The target is a gas vesicle protein from Pseudomonadota, possibly just one domain of it. The site is a largely helical surface, bordered by strands and loops, that mixes hydrophobic and acidic side chains.

Target sequence: MIVPNKVTSLDDSVIGKICHLIVEDVEEIAVSELLDLRLKKFVDIGEFILALDVLYSLGRIELDVKRELVRYVD

The binder is a nanobody of 118 residues, starting from this sequence: EVQLVESGGGLVQPGGSLTLSCAASGFSVSNYAMAWYRQAPGKKRELVAGVFRGGMTLYMDSVKGRFTISRDNAKNSVYLQMNSLRAEDTAVYYCAALVARGGYYAYWGQGTLVTVSS

Structure prediction before any mutation:
């Protein structure tokens, strides 16, 4: 159940954190490198996974599963 | 009703292998990022492995190369293959479906115990 006293804002939501996964001037990045670079912006690896999955579902990234790469799409 | 049921835990010797299974009902595993977490006694819960909805996988450093997460959409199930087990892998392992609902949430299973002991 959602806790009544929880204050949510865009900055506290997963959607508000997806911007931390955008690396400027890079066409693609290894998912392990992105994790190392940005993990501190997230509660744990699970929130990182969820945020990246949101970007994927929005069509803003492609995933190269075989090479373990995130590719940014405009 | 959403349900995740883990199985496959047990006692195993160091260097041994186990396969954990997670059967989902009430939702499709193909629609969510799925993960395995573990919690050792007196420790914080930690993510072990995850699989994105797009199929990519991610592992914590200490298990990379030893554990493999996989998803079987036809069986609506998620698996964790654990090889080269060590004493420090002893924990209750939880399957989770990760959910963004204004924040970071997860649906949890009840857990399955893995004990690595000689």
């Amino acid at each position: 159940m959602i806790v009544p006293n929880k204050v949510t804002s865009l900055d506290d939501s997963v959607i508000g954190k997806i911007c931390h996964l955008i690396v400027e001037d890079v066409e693609e990045i290894a998912v392990s490198e992105l994790l190392d670079l940005r993990l501190k912006k997230f509660v744990d690896i699970g929130e990182f996974i969820l945020a990246l999955d949101v970007l994927y579902s929005l069509g803003r990234i492609e995933l190269d599963v075989k090479r373990e790469l995130v590719r940014y799409v405009d | 009703e959403v349900q995740l049921v883990e199985s496959g835990g047990g006692l195993v010797q160091p260097g041994g292998s186990l396969t954990l299974s997670c059967a989902a009902s009430g939702f499709s595993v193909s629609n969510y990022a799925m993960a395995w977490y573990r919690q050792a006694p007196g420790k914080k819960r930690e993510l072990v492995a995850g699989v994105f909805r797009g199929g990519m996988t991610l592992y914590m450093d200490s298990v990379k190369g030893r554990f493999t997460i996989s998803r079987d959409n036809a069986k609506n199930s998620v698996y964790l293959q654990m090889n080269s087990l060590r004493a420090e892998d002893t924990a209750v392992y939880y399957c989770a479906a990760l959910v963004a609902r204004g924040g970071y949430y997860a649906y949890w299973g009840q857990g399955t115990l893995v004990t690595v002991s000689s």

All structures and binding outcomes here are computed predictions, and none is measured in an experiment. Residues are numbered sequentially along each chain, not by an antibody scheme. Each candidate carries changes to the binder and is compared with the reference, the best design so far.

Leu98 in the binder's CDR3 rests against target Gly46, Ile49 and Leu50, while Gly103 grazes target Val14. Is binding preserved with L98R and G103D?

No, predicted binding is greatly reduced, and the starting design stays the reference. No reliable complex emerges. Burying a charged arginine against a nonpolar patch is a plausible cause, but the aspartate could also contribute.

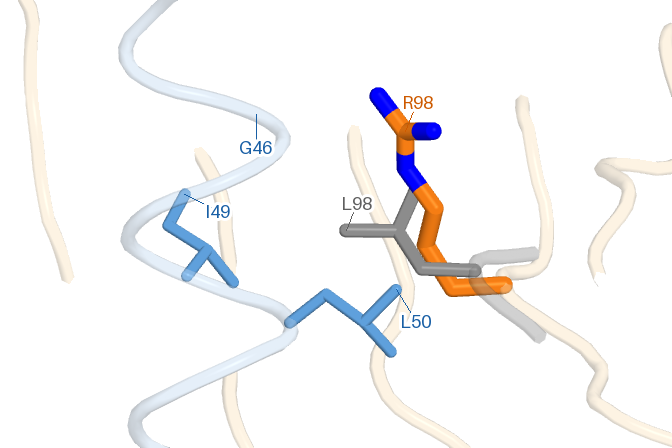
L98R is shown with the old side chain in gray, the new one in orange, and target Gly46, Ile49 and Leu50 in blue. These views use one predicted model apiece and draw its polar contacts as dashes; the text counts only contacts that most of the models share.

Gly54 in CDR2 lightly brushes target Asp53, Tyr56, Leu63 and Val65, and Tyr105 in CDR3 contacts target Ile2. Do G54S and Y105Q together improve or worsen binding?

Neither; the pair looks neutral in the prediction and is not kept. Ser54 meets target Tyr56, Gln105 finds no lasting partner, and binder Ala33 loses contact with target Asp53. Gains and losses may cancel.

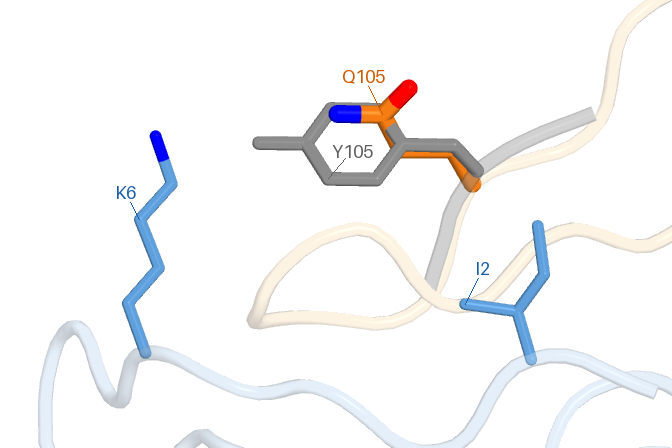
Y105Q is shown with target Ile2 and Lys6.

Gly102 in CDR3 makes only glancing contact with target Ser13. Were the binder to carry G102N, how would it fare?

It is predicted to be on par with the reference, which stays. Asn102 has no consistent partner, and binder Tyr104 loses its hydrogen bond and packing with target Asp44, apparently at little cost.

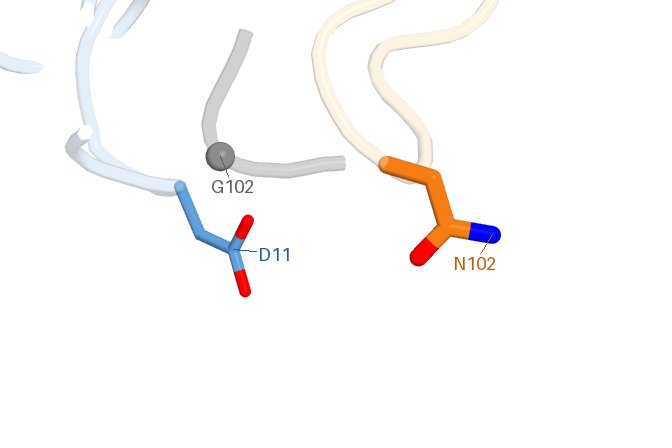
G102N is shown with target Asp11, the old binder laid onto the new pose.

In CDR3, Val99 skims target Leu50 and Gly103 skims target Val14. Does combining V99W with G103I sacrifice binding strength?

Yes, predicted strength falls, and both changes are dropped. The larger side chains still only skim the same residues, while binder Tyr104 loses contact with target Gly46. The added bulk may disturb the loop without filling any pocket.

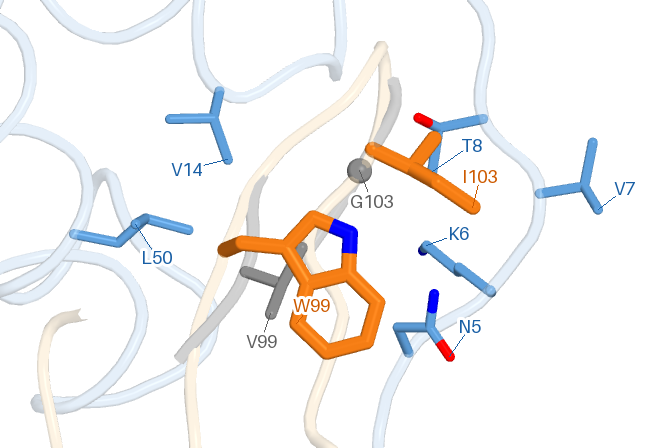
G103I and V99W are shown with target Asn5 through Thr8, Val14 and Leu50.

Ala33 in CDR1 lies against target Asp53. Is binding preserved in the A33P candidate?

Predicted binding is preserved and improved, so this becomes the reference. Pro33 reaches target Ile49 and Leu50 as well as Asp53, suggesting that its compact ring suits this partly hydrophobic helix face. The pose also shifts: binder Tyr104 gains backbone hydrogen bonds with target Leu10 and Asp11, while target Asp53 loses its contact with binder Phe52 and its backbone hydrogen bond with binder Arg53.

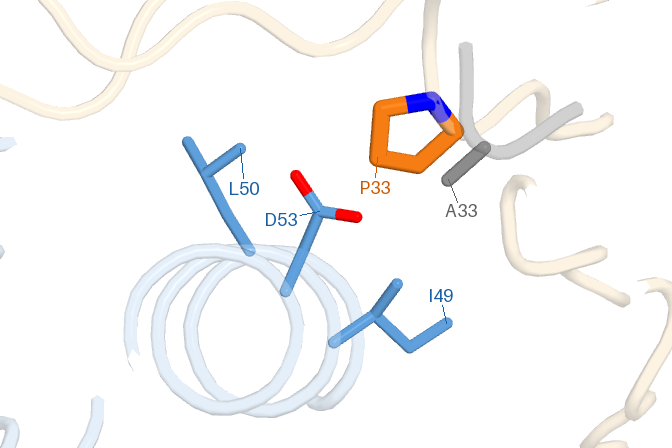
A33P is shown with target Ile49, Leu50 and Asp53.

In this pose, binder Tyr105 sits against target Ser9. Does Y105K improve or worsen binding?

Neither; the computed effect is neutral, and tyrosine stays. Lys105 contacts target Val7 and Ser9, and a backbone hydrogen bond between binder Gly102 and target Val14 disappears. The position does not seem to need an aromatic ring.

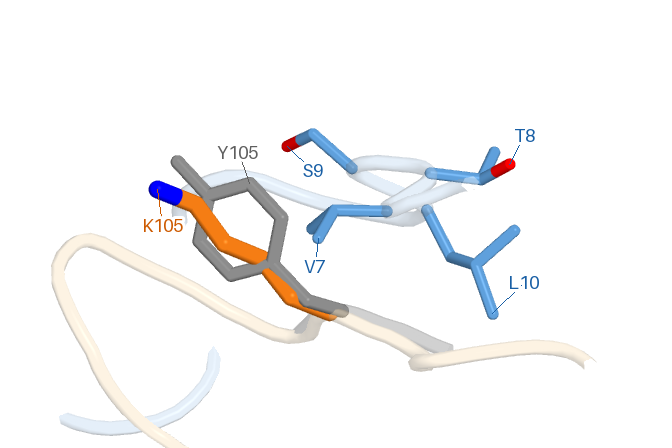
Y105K is shown with target Val7, Thr8, Ser9 and Leu10.

Ala100 in CDR3 touches target Leu50. How would a binder carrying A100L compare with the reference?

It is expected to do about as well, and the change is not kept. Leu100 contacts target Ile15 instead, and binder Gly102 loses its bond to target Val14. Trading one hydrophobic contact for another seems to bring no net benefit.

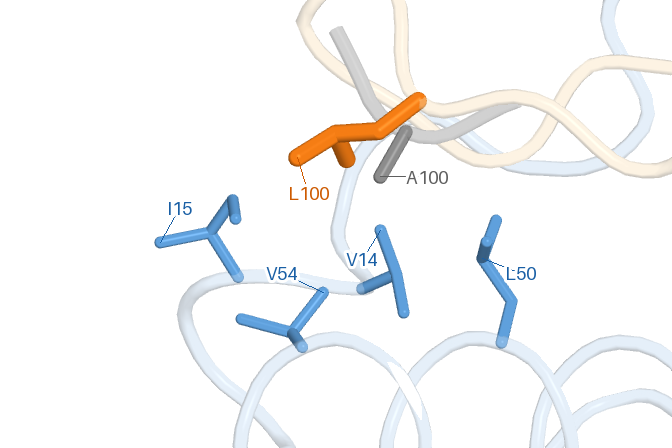
A100L is shown with target Val14, Ile15, Leu50 and Val54.

Ala106 in CDR3 shares a backbone hydrogen bond with target Thr8 and leans on target Leu10. Does A106N sacrifice binding strength?

No, predicted strength is preserved, and the reference stands. The pose shifts, leaving Asn106 just within reach of target Ile2. Binder Gly102 and Tyr104 lose their backbone bonds to target Val14 and Leu10, respectively, which suggests that these links near the target's N-terminus contribute little.

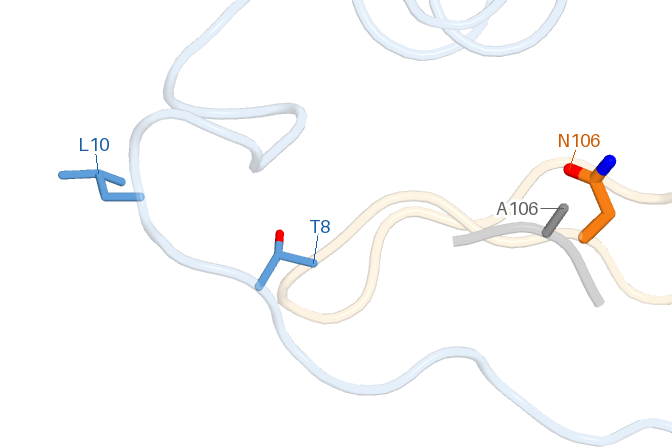
A106N is shown with target Thr8 and Leu10.

Met56 in CDR2 nestles among target Val31, Leu63, Val65 and Glu68. Is binding preserved with M56R?

No, it is predicted to fall sharply, so methionine stays. The candidate cannot be placed on the target with confidence. Despite the nearby glutamate, this pocket is mostly hydrophobic, and it probably accepts a flexible nonpolar chain far more readily than a charged one.

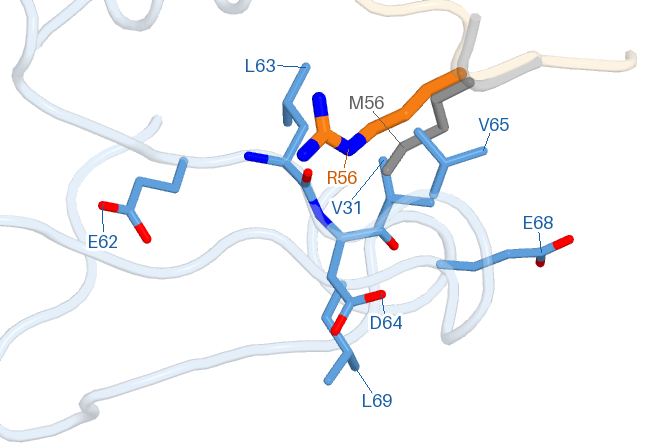
M56R, laid onto the earlier design's pose, is shown with target residues including Val31, Leu63, Val65 and Glu68.

Binder Gly54 now only brushes target Val65, and Tyr105 still contacts target Ser9. Do G54A and Y105Q together improve or worsen binding?

They improve predicted binding, and both join A33P in the reference. Ala54 settles against target Tyr56, while Gln105 has no stable contact. The pose shifts, restoring the binder's Phe52 contact and Arg53 backbone bond with target Asp53, while binder Tyr104 leaves target Leu10 and Pro33 leaves target Ile49. A methyl group against an aromatic ring may explain the gain, though this candidate cannot separate the two changes.

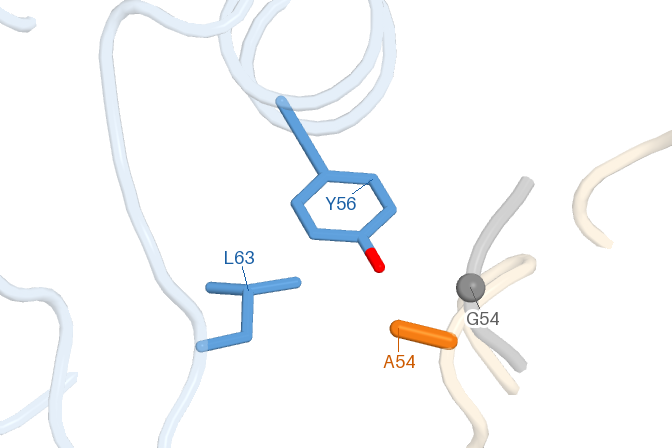
G54A is shown with target Tyr56 and Leu63.

Gly55 in CDR2 lies at the fringe of target Val65. Were the binder to carry G55D, how would it fare?

It is predicted to fare worse than the reference, so glycine stays. Asp55 remains at the fringe, binder Ala54 gains target Leu63, and binder Gly102 loses its bond to target Val14. These contacts do not explain the decline. The loop may need glycine's flexibility, or the acidic target may repel the added charge.

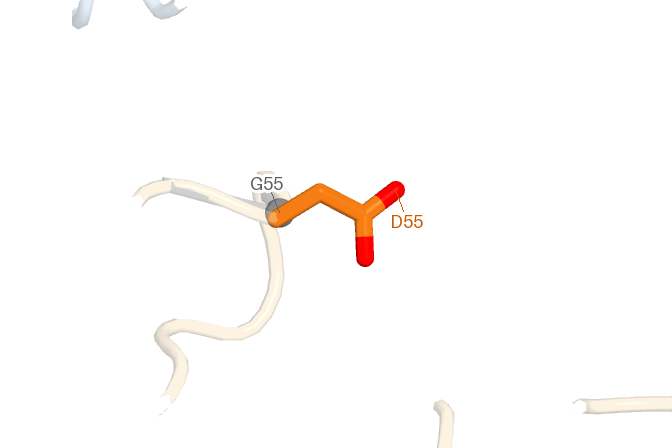
G55D is shown, with no target residue close enough to be drawn.

Binder Ala100 now contacts target Val14 and Leu50, while Gly103 grazes target Thr8, Asp12, Ser13 and Val14. Do A100S and G103L cost binding strength?

No, modelled strength holds, but neither is carried forward. Ser100 retains only target Val14, and Leu103 meets target Asp12. This part of CDR3 appears to tolerate some variation in size and polarity.

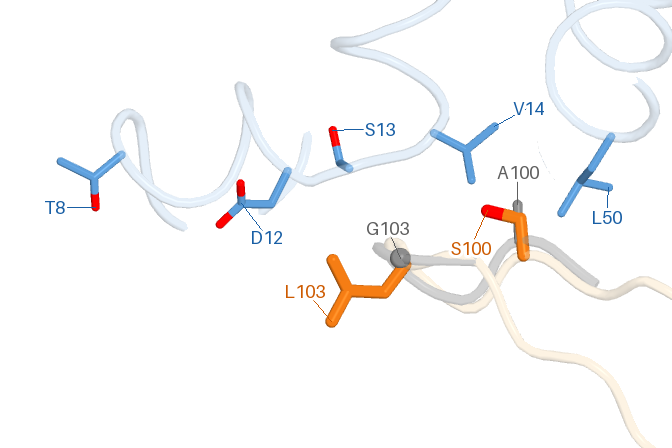
G103L and A100S are shown with target Thr8, Asp12, Ser13, Val14 and Leu50.

Binder Leu98 rests on target Gly46 and Ile49. Is binding preserved in the L98Y candidate?

No, predicted binding is much reduced, and leucine stays. Tyr98 keeps only target Gly46, and the pose shifts. Binder Pro33 regains target Ile49, but in the framework Leu47 loses that residue and Leu58 loses target Leu35 and Phe48. The ring is probably too bulky to lie against the helix without displacing its neighbors.

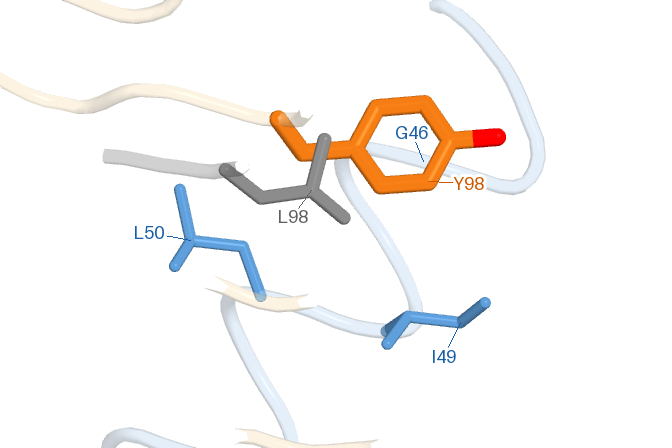
L98Y is shown with target Gly46, Ile49 and Leu50.

Binder Ala54 sits against target Tyr56. Does A54S improve or worsen binding?

It worsens predicted binding, so alanine stays. Ser54 touches both Tyr56 and Leu63 of the target, but its hydroxyl may be poorly satisfied in these largely nonpolar surroundings. Since Gln105 is unchanged, the result supports a role for alanine in the earlier paired gain.

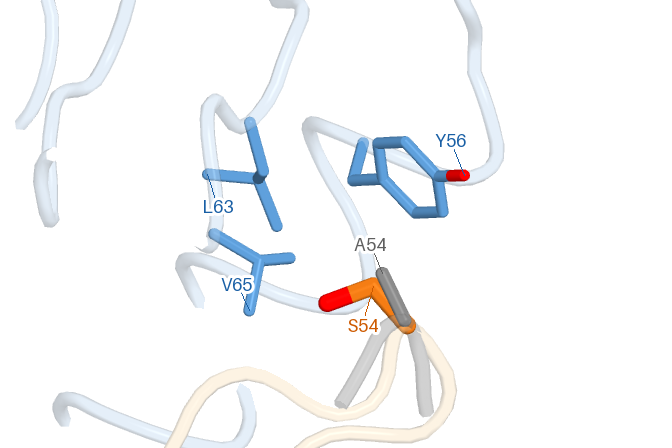
A54S is shown with target Tyr56, Leu63 and Val65.

Arg53 in CDR2 engages target Asp53 through packing, a salt bridge and a backbone hydrogen bond, and also hydrogen-bonds to target Ser57. How would the binder fare with R53L?

It is predicted to fare better and becomes the reference. Leu53 keeps the packing and backbone bond but gives up the other two links. Elsewhere, binder Tyr37 gains a hydrogen bond to target Asp44, Ala54 reaches target Leu63, and Pro33 regains target Ile49 as binder Leu47 loses it. Arginine's polar links may scarcely repay the cost of shedding water, and leucine may let neighboring residues seat better.

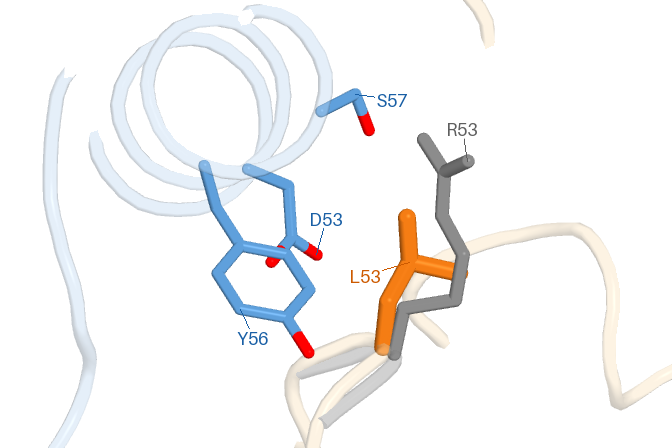
R53L is shown with target Asp53, Tyr56 and Ser57.

Binder Gly102 now lies loosely beside target Thr8, Ser13 and Val14. Does G102N sacrifice binding strength in this setting?

No, computed strength is about the same, and the reference is unchanged. Asn102 again forms no lasting contact, so its side chain probably adds little to the interface.

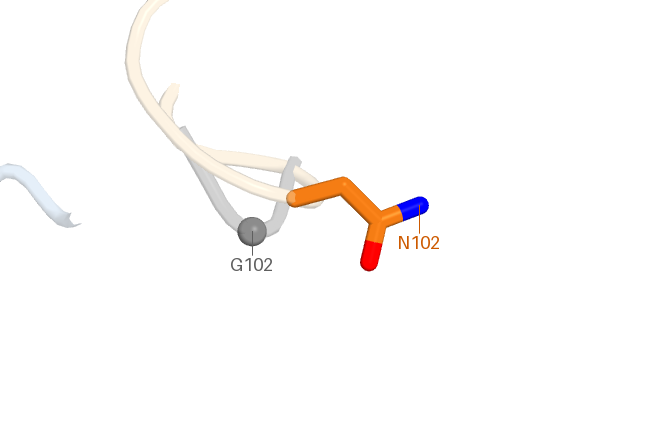
G102N is shown, with no target residue near enough to be drawn.

Binder Pro33 contacts target Ile49, Leu50 and Asp53. Is binding preserved with P33I?

No, predicted binding drops greatly, and proline stays. Ile33 touches the same residues, but binder Tyr37 loses its bond to target Asp44, and Phe52 loses target Asp53 and Leu63. Other contacts form, including binder Leu98 with target Leu50, so contacts only partly explain the drop. The branched side chain may crowd a space that suits proline's ring.

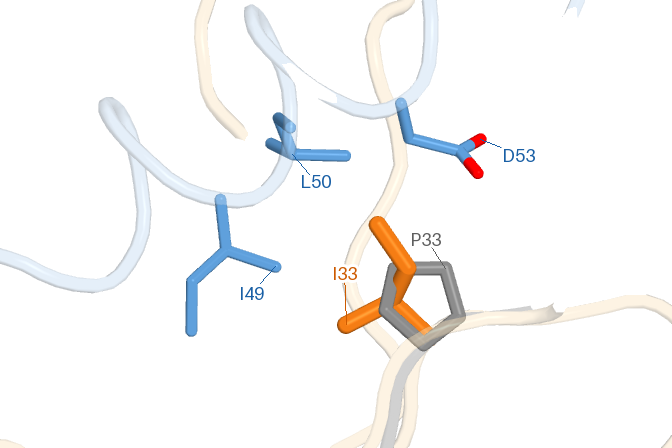
P33I is shown with target Ile49, Leu50 and Asp53.

The best design overall carries A33P, R53L, G54A and Y105Q. It is predicted to bind far better than the starting design, and its interface is modelled with confidence.

Final sequence: EVQLVESGGGLVQPGGSLTLSCAASGFSVSNYPMAWYRQAPGKKRELVAGVFLAGMTLYMDSVKGRFTISRDNAKNSVYLQMNSLRAEDTAVYYCAALVARGGYQAYWGQGTLVTVSS

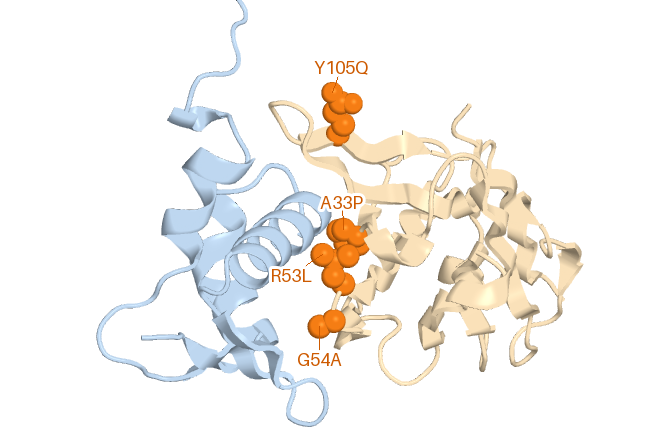
The whole final complex is shown with the target in pale blue, the binder in pale orange, and the side chains that differ from the start as orange spheres.

Against this target, the predictions favor closely fitting nonpolar side chains on two adjoining surfaces. Along the target helix bearing Gly46, Ile49, Leu50 and Asp53, they favor proline at binder position 33 and leucine at 53 and 98, with leucine at 53 preferred even to a salt-bridging arginine. Toward the target's strands, they favor alanine at binder position 54, against target Tyr56 and Leu63, and methionine at 56, among target Val31, Leu63 and Val65, with glycine between them.

Binder Leu47, Phe52, Leu58 and Tyr104 extend the packing. At its edges, binder Tyr37 and Tyr104 hydrogen-bond to target Asp44, and binder Lys64 forms a salt bridge with target Glu68, although no candidate varies these positions. Binder positions 100, 102, 105 and 106 appear tolerant of the changes tried.

The predictions disfavor arginine at binder position 56 and probably at 98, tyrosine at 98, isoleucine at 33, serine at 54, aspartate at 55, and bulky residues at 99 and 103 together. Matching the size and polarity of the central positions appears to matter more than adding contacts around the rim.